Side-chain changes in a nanobody designed against Nannocystis spheroidene monooxygenase

The site examined on spheroidene monooxygenase from Nannocystis posed a mixed chemical problem. Its helices, strands and loops placed aromatic side chains among numerous arginines and a few acids, so a binder had to cover nonpolar surface while accommodating the charges beside it. All structures and outcomes described here were computed, and none came from an assay.

Target sequence: MPDAPALRWVHRPPPGAPITTVTVLRFPPGQRLWAFQQMGRARAPLAATPGLSFWRLCGSGGGLGFSARPDLSRYALVATWSSEHVLEDFFARSALFAAYRARAREAWTVALLTVRGRGSWGGTCPFGPGLSDLPQGLPVVAITRARLRLRGFFHFWARVPAINRRLVRAPGLRVALGIGELPWIRPVTFSVWDDAASLEQFAWAGSNHQAAARAALARRWFAEDLFFRFAAAGSAGSLDGRDPAFG

Starting nanobody (VHH) sequence: QVQLQESGGGLVQAGDSLRLSCTTSGSILRLYAVGWFRQAPGEEREFGASIHNDGSTFYADSVKGRFTISRDNAKNTVYLQMNSLKAEDTAVYYCAARGDGFGSGLDAVFYWGQGTQVTVSS

Predicted complex (target, then binder):
Amino acid sequence: MPDAPALRWVHRPPPGAPITTVTVLRFPPGQRLWAFQQMGRARAPLAATPGLSFWRLCGSGGGLGFSARPDLSRYALVATWSSEHVLEDFFARSALFAAYRARAREAWTVALLTVRGRGSWGGTCPFGPGLSDLPQGLPVVAITRARLRLRGFFHFWARVPAINRRLVRAPGLRVALGIGELPWIRPVTFSVWDDAASLEQFAWAGSNHQAAARAALARRWFAEDLFFRFAAAGSAGSLDGRDPAFG
Amino acid sequence: QVQLQESGGGLVQAGDSLRLSCTTSGSILRLYAVGWFRQAPGEEREFGASIHNDGSTFYADSVKGRFTISRDNAKNTVYLQMNSLKAEDTAVYYCAARGDGFGSGLDAVFYWGQGTQVTVSS
Repeated sequence: MPDAPALRWVHRPPPGAPITTVTVLRFPPGQRLWAFQQMGRARAPLAATPGLSFWRLCGSGGGLGFSARPDLSRYALVATWSSEHVLEDFFARSALFAAYRARAREAWTVALLTVRGRGSWGGTCPFGPGLSDLPQGLPVVAITRARLRLRGFFHFWARVPAINRRLVRAPGLRVALGIGELPWIRPVTFSVWDDAASLEQFAWAGSNHQAAARAALARRWFAEDLFFRFAAAGSAGSLDGRDPAFG
Repeated sequence: QVQLQESGGGLVQAGDSLRLSCTTSGSILRLYAVGWFRQAPGEEREFGASIHNDGSTFYADSVKGRFTISRDNAKNTVYLQMNSLKAEDTAVYYCAARGDGFGSGLDAVFYWGQGTQVTVSS
């Protein structure tokens, strides 16, 4: 079994700063049932992990925010750790993570430091406070989530194909994934960008006066939302043969 | 419902300065990022600058160093100070607001003002 690559830090977190990681795992066909089963079975070991203040184990699909076609070969762990030491200990010594690595064909982890954000995920704030003094040249990661009420469900689904087409063509985008806790649960958008300006340009682009007014009415359809931006501070491994953050 | 109103546009000469104002309804600045865009005739609307509820600012390369975005929460107003104006800055300038995250287009809620004309003569 190959050794897990250690995180390579481009910018080390301040001592004691909470760190968010996103780990993306891809499984060969013979391990996909096992990987799916971990959506339930891994909950107790994760809940028992010291210094892991937030976690969500997610499936994935194509496109932005929703999985119209689930990708049963690919899963993501979103996690917030109390310190760099706790994070590194988990990735090096956890029996749960060792079991994942033994079965995954590919694993990629990006370590994230919060720049700013707001909102909740399952009723709590999942990420650490915004840090000052972060270097300006680091890649930027966005995590967004919105949980729709039933009344907004079909209107929201109708918009996804057009938004996905715009996203995949956005200047400065390195990777975008739709992830979610179960195949049928409202997805989370995870994206990696060259810089903050690229993300700002995408976030503001594409709407005209009338579309923006209609989108404002659609916000009444959200039961919960979350919008966070991070600086990518380190990574390990690869996603589809490359490192989207630093390679 | 969020409403935005731009003011301060006009005709100026190259090299001059001009200050645009975007007055917002309610306490929008505590909850939303506010941005300035511009649109020259026959062109698509172009991002210029934004300011977030924590005070951080972002600028397009074409205006960085010449334009400054700021806010006054007591007056519910966002300002765009435009210095060293050039003829190519001639455009209709729009303010816009969206939820303050760097969200995807799925989460973005945009409100636009009516626009104010800025004309820079050479």

Residues were numbered sequentially along each chain, without an antibody numbering scheme. In the starting model, binder A33, F37, F47, S50, A96, R98 and F110 surrounded target W204, on a helix, while CDR2 made polar contacts with target R116 and E200. Each variant was built from and compared with the reference, the best design up to that point.

G99R placed a long cationic side chain in CDR3, where the glycine had made no stable contact with the target. The variant ranked higher and became the reference. The pose shifted, but the arginine had no lasting partner either, so direct contacts did not explain the gain. Replacing glycine may have restricted the loop's flexibility.

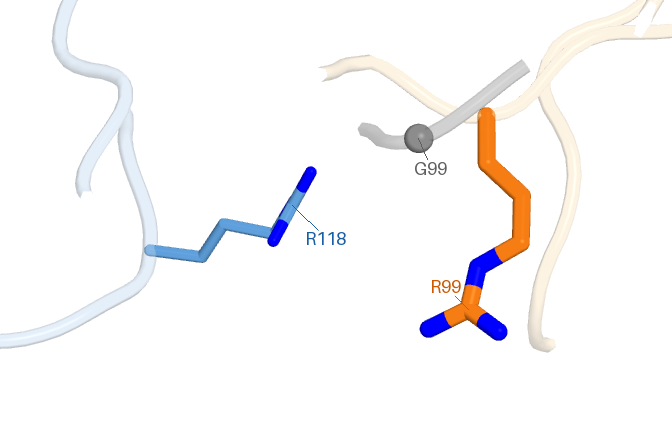
G99R is shown with target R118, with the old residue in gray, the new one in orange and the target in blue. Each close-up shows one of several predicted models, with close polar atoms joined by dashes; only those that persist from model to model count as bonds in the text.

F102L exchanged a CDR3 ring that rested on target T144 and F222 for a smaller aliphatic group. Predicted binding was essentially unchanged, and the reference was kept. The leucine only grazed target F227, suggesting that the ring's packing had contributed little.

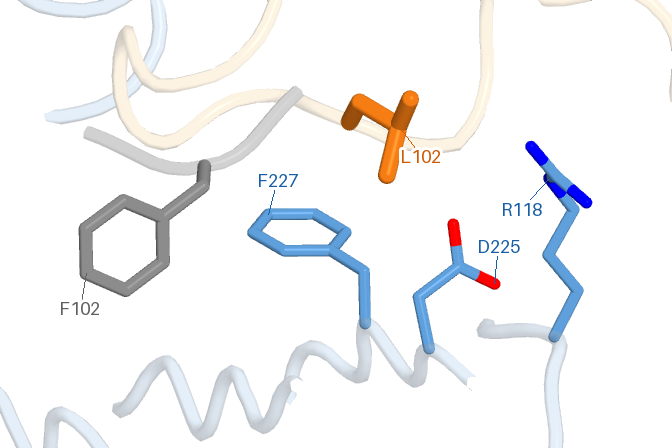
F102L is shown with target R118, D225 and F227, with the old binder laid onto the new pose.

D100I removed a CDR3 acid that formed a salt bridge with target R116 and a backbone hydrogen bond to target R118. The variant ranked about level with the reference and was not adopted. In a shifted pose, the isoleucine just brushed R118, while binder S50 gained packing against target E200, which may have helped offset the lost bonds.

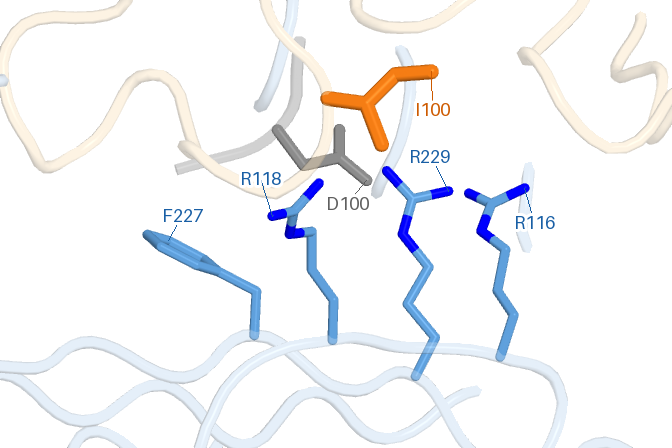
D100I is shown with target R116, R118, F227 and R229.

G35Q added a polar side chain in CDR1, where the glycine lay in marginal contact with target W204. The change was predicted to destabilize the complex severely and was discarded. No reliable pose emerged. A glutamine probably could not fit in the space occupied by the tryptophan and the binder residues around it.

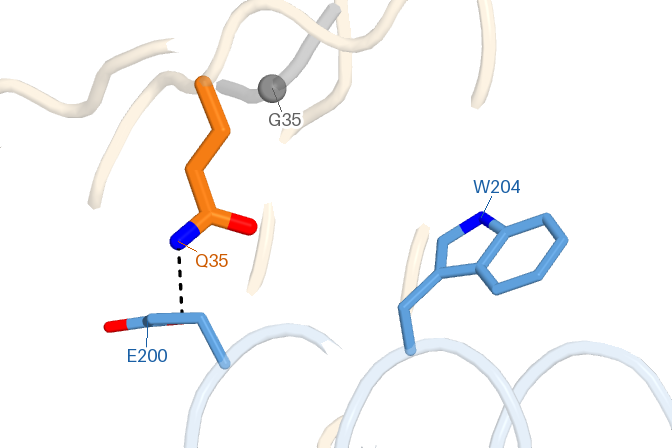
G35Q is shown with target E200 and W204.

R98F replaced a CDR3 arginine that lay against target W204 and formed a salt bridge with E200, albeit near the like charges of target R116 and R229. The variant ranked far lower and could not be placed on the target with confidence. A rigid, neutral ring apparently could not stand in for a flexible chain that offered both packing and a positive tip.

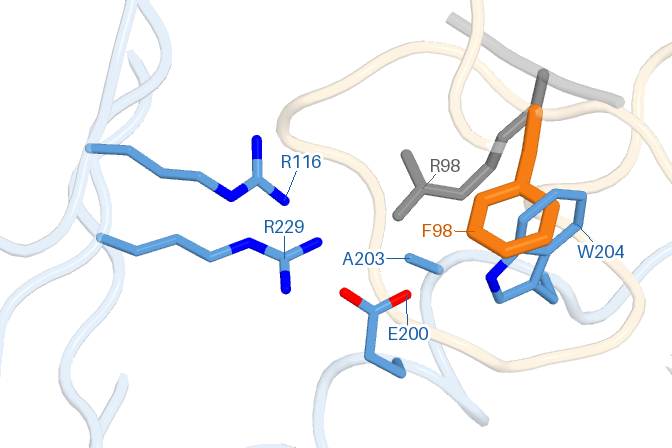
R98F is shown laid onto the earlier design's pose, with target R116, E200, A203, W204 and R229.

S50R/G103A altered a CDR2 serine that hydrogen-bonded to target E200 and a CDR3 glycine that lightly touched target T144. The pair was predicted to diminish binding sharply, and the pose became uncertain. Arginine may have been too bulky for the space beside E200 despite its complementary charge, although the alanine could also have disturbed CDR3.

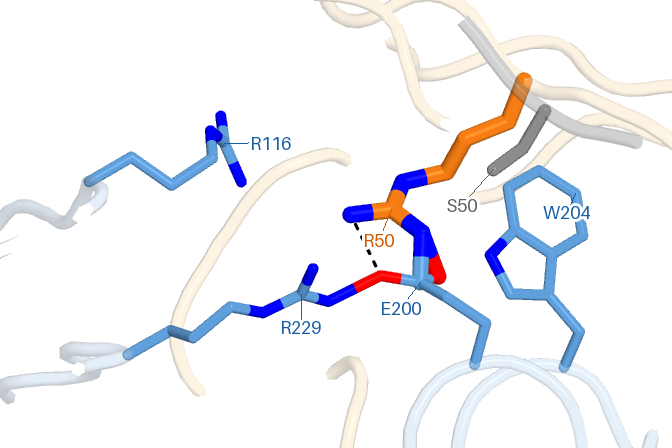
S50R is shown with target R116, E200, W204 and R229.

F102D/L106F changed two CDR3 residues, the phenylalanine that lay on target T144 and F222 and the leucine that met target F156. Together they were predicted to stabilize the complex, and both entered the reference. Binder F106 contacted target F66 as well as F156, D102 skimmed target F227, and binder S56 gained a hydrogen bond to target R116. Broader aromatic packing was a plausible cause, but neither change was tested alone.

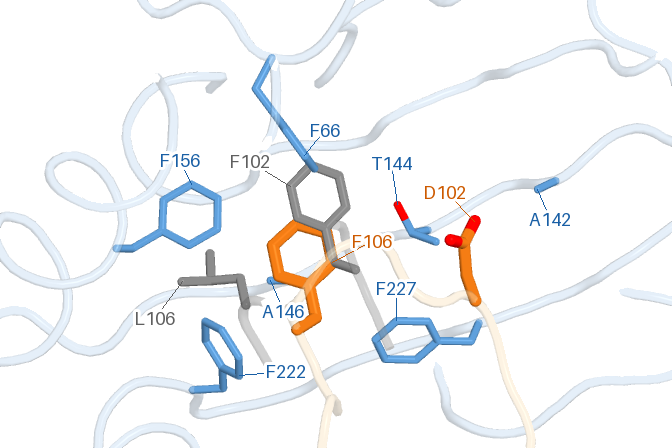
F102D/L106F is shown with target F66, T144, F156, F222 and F227, with the old binder laid onto the new pose.

D54R reversed the charge of a CDR2 residue that formed a salt bridge with target R116. The variant ranked lower. The arginine found no steady partner, and binder R99 came near the like charge of target R219. Losing an ion pair on this cationic surface was the likely cost.

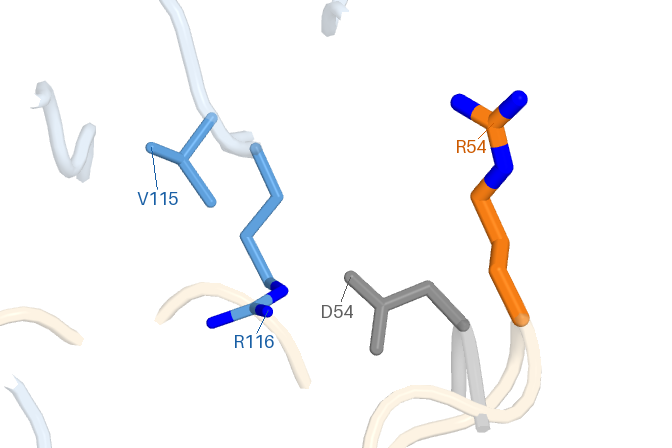
D54R is shown with target V115 and R116.

D102V put a branched nonpolar residue in place of the CDR3 aspartate that skimmed target F227. The change was predicted to diminish binding. The valine packed against F227 and binder F47 reached target E200, but binder F106 lost its contact with target F66. Closer packing at position 102 may thus have come at the expense of the fit farther along the loop.

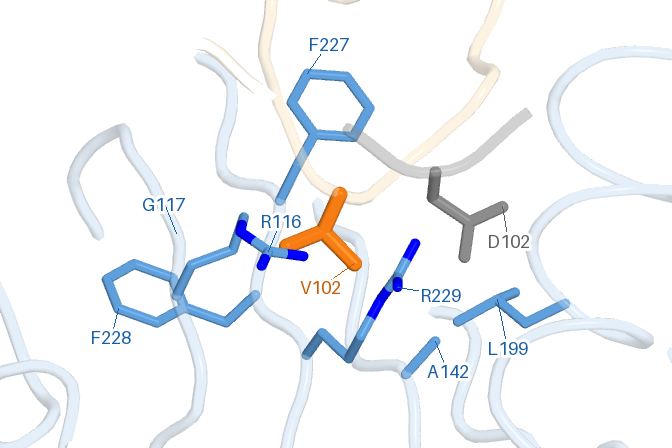
D102V is shown with target R116, A142, L199, F227 and R229.

R98P/G101R replaced the CDR3 arginine, which in this reference leaned on target W204, and a nearby glycine at the edge of target F227. The variant ranked far lower and yielded no dependable pose. Introducing proline and removing glycine both constrain a backbone, so either could have distorted the loop, in addition to the loss of the R98 side chain.

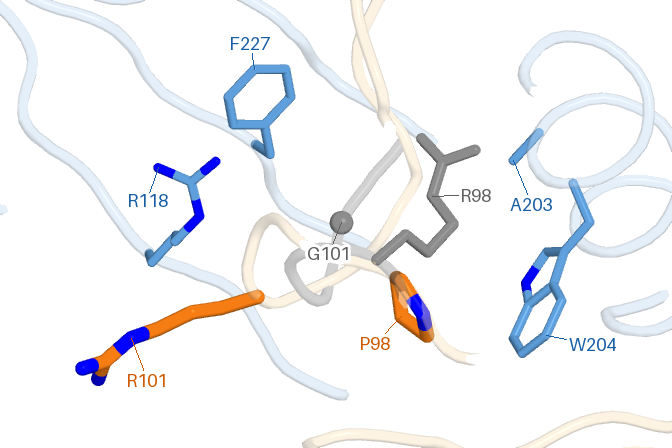
R98P/G101R is shown with target R118, A203, W204 and F227.

R98I exchanged the same arginine on target W204 for a shorter, branched hydrocarbon. It was predicted to destabilize the complex greatly. The isoleucine still contacted W204, but binder F110 no longer did, and a new salt bridge from binder D102 to target R219 did not compensate. Nonpolar contact at position 98 seemed insufficient, perhaps because the arginine's shape or charge helped organize its neighbors.

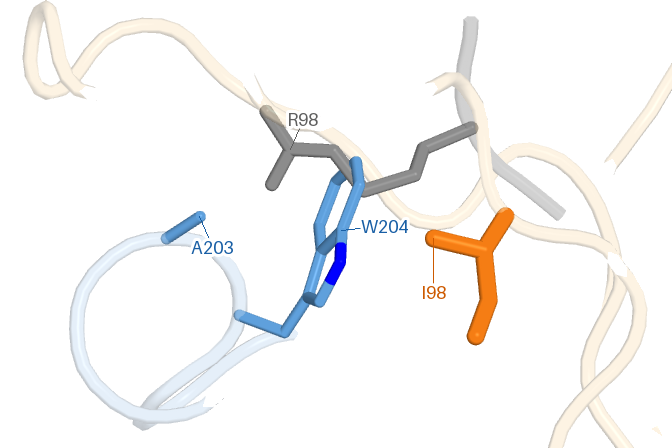
R98I is shown with target A203 and W204.

H52E introduced an acid in CDR2, where the histidine touched target R116 and E200 and hydrogen-bonded to the latter. The change was predicted to boost binding strongly, and the variant became the reference. The glutamate formed a salt bridge with R116 while lying against the like-charged E200. As the pose shifted, binder A33 gained contact with target W204, S50 moved its hydrogen bond from E200 to W204, and N53 replaced S56 in bonding to R116. The new ion pair and closer fit around W204 probably outweighed both the repulsion and a lost contact between binder F106 and target F66.

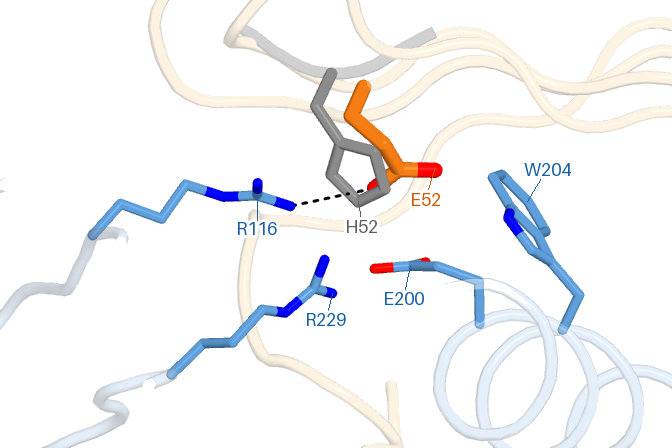
H52E is shown with target R116, E200, W204 and R229.

R98G/D100N removed two CDR3 charges. In this reference, R98 paired with target E200 and lay on W204, while D100 paired with target R116 and made a backbone hydrogen bond to R118. The variant ranked far lower, with no well-defined pose. The loss of R98 was consistent with the earlier results at that position, although a contribution from D100N could not be excluded.

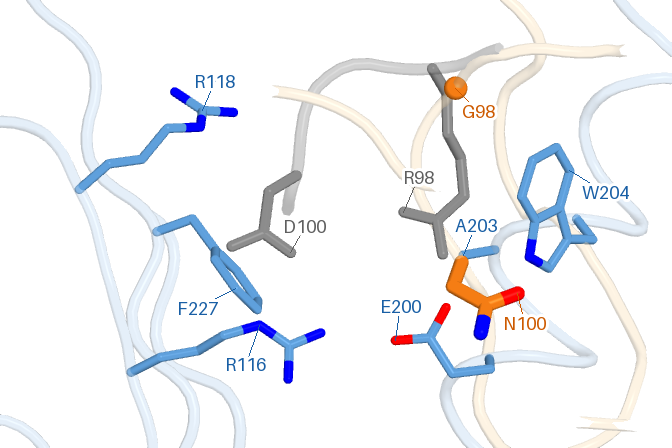
R98G/D100N is shown laid onto the earlier design's pose, with target R116, R118, E200 and W204.

R99L/F106D changed a CDR3 arginine that now lay against target R118 and formed a salt bridge with D225, along with the ring seated among target T144, R145, A146, F156, P187, T189 and F222. The pair was predicted to destabilize the complex and was not adopted. The leucine still touched R118, but the aspartate made no persistent contact. Binder F37 gained contact with target S207, and binder F110 lost target Q210. Vacating a largely nonpolar pocket was a likely penalty, though it could not be separated from the lost salt bridge.

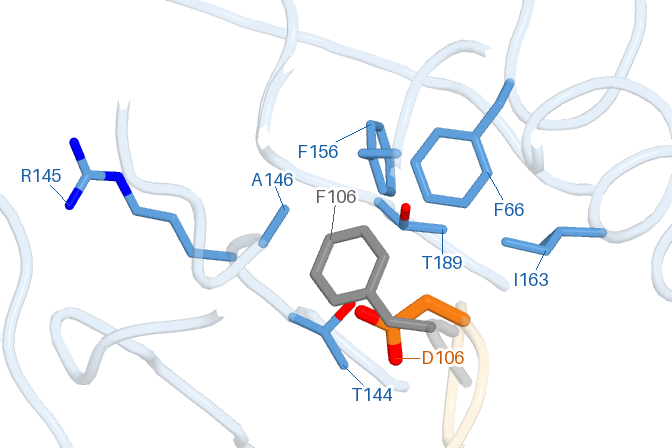
F106D is shown with target F66, T144, R145, A146, F156, I163 and T189.

The best design overall carried H52E/G99R/F102D/L106F. It ranked far higher than the starting nanobody, and its interface was predicted with confidence.

Final sequence: QVQLQESGGGLVQAGDSLRLSCTTSGSILRLYAVGWFRQAPGEEREFGASIENDGSTFYADSVKGRFTISRDNAKNTVYLQMNSLKAEDTAVYYCAARRDGDGSGFDAVFYWGQGTQVTVSS

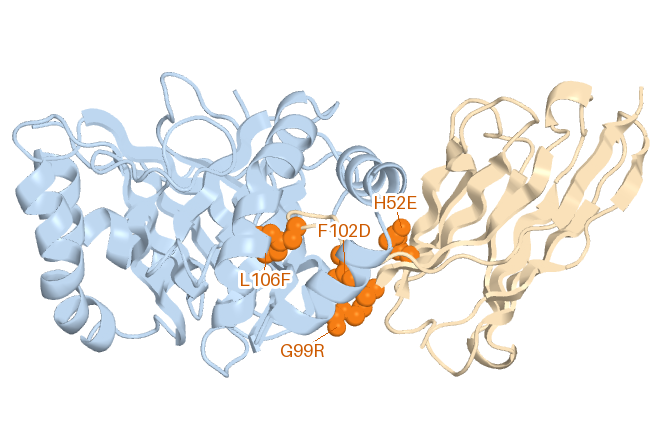
The final complex is shown with the target in pale blue, the binder in pale orange and the side chains that differ from the start as orange spheres.

The predictions favored a binder that enclosed target W204 with aromatic residues at 37, 47 and 110, small residues at 33, 35 and 50, and an arginine at 98 that could also pair with target E200. They also favored acids facing the target's arginines. Binder E52, D54 and D100 converged on target R116, with the clearest support for the first two, since D100 could be replaced at little predicted cost. In the final model, binder D102 paired with target R118, D107 with target R159 and R214, and R99 with target D225, while an aromatic ring at 106 filled the pocket near target F156 and F222.

The predictions disfavored every variant that replaced R98, as well as glutamine at 35, arginine at 54 and valine in place of aspartate at 102. Arginine at 50 and an acid at 106 also appeared best avoided, although each was tested only alongside another change.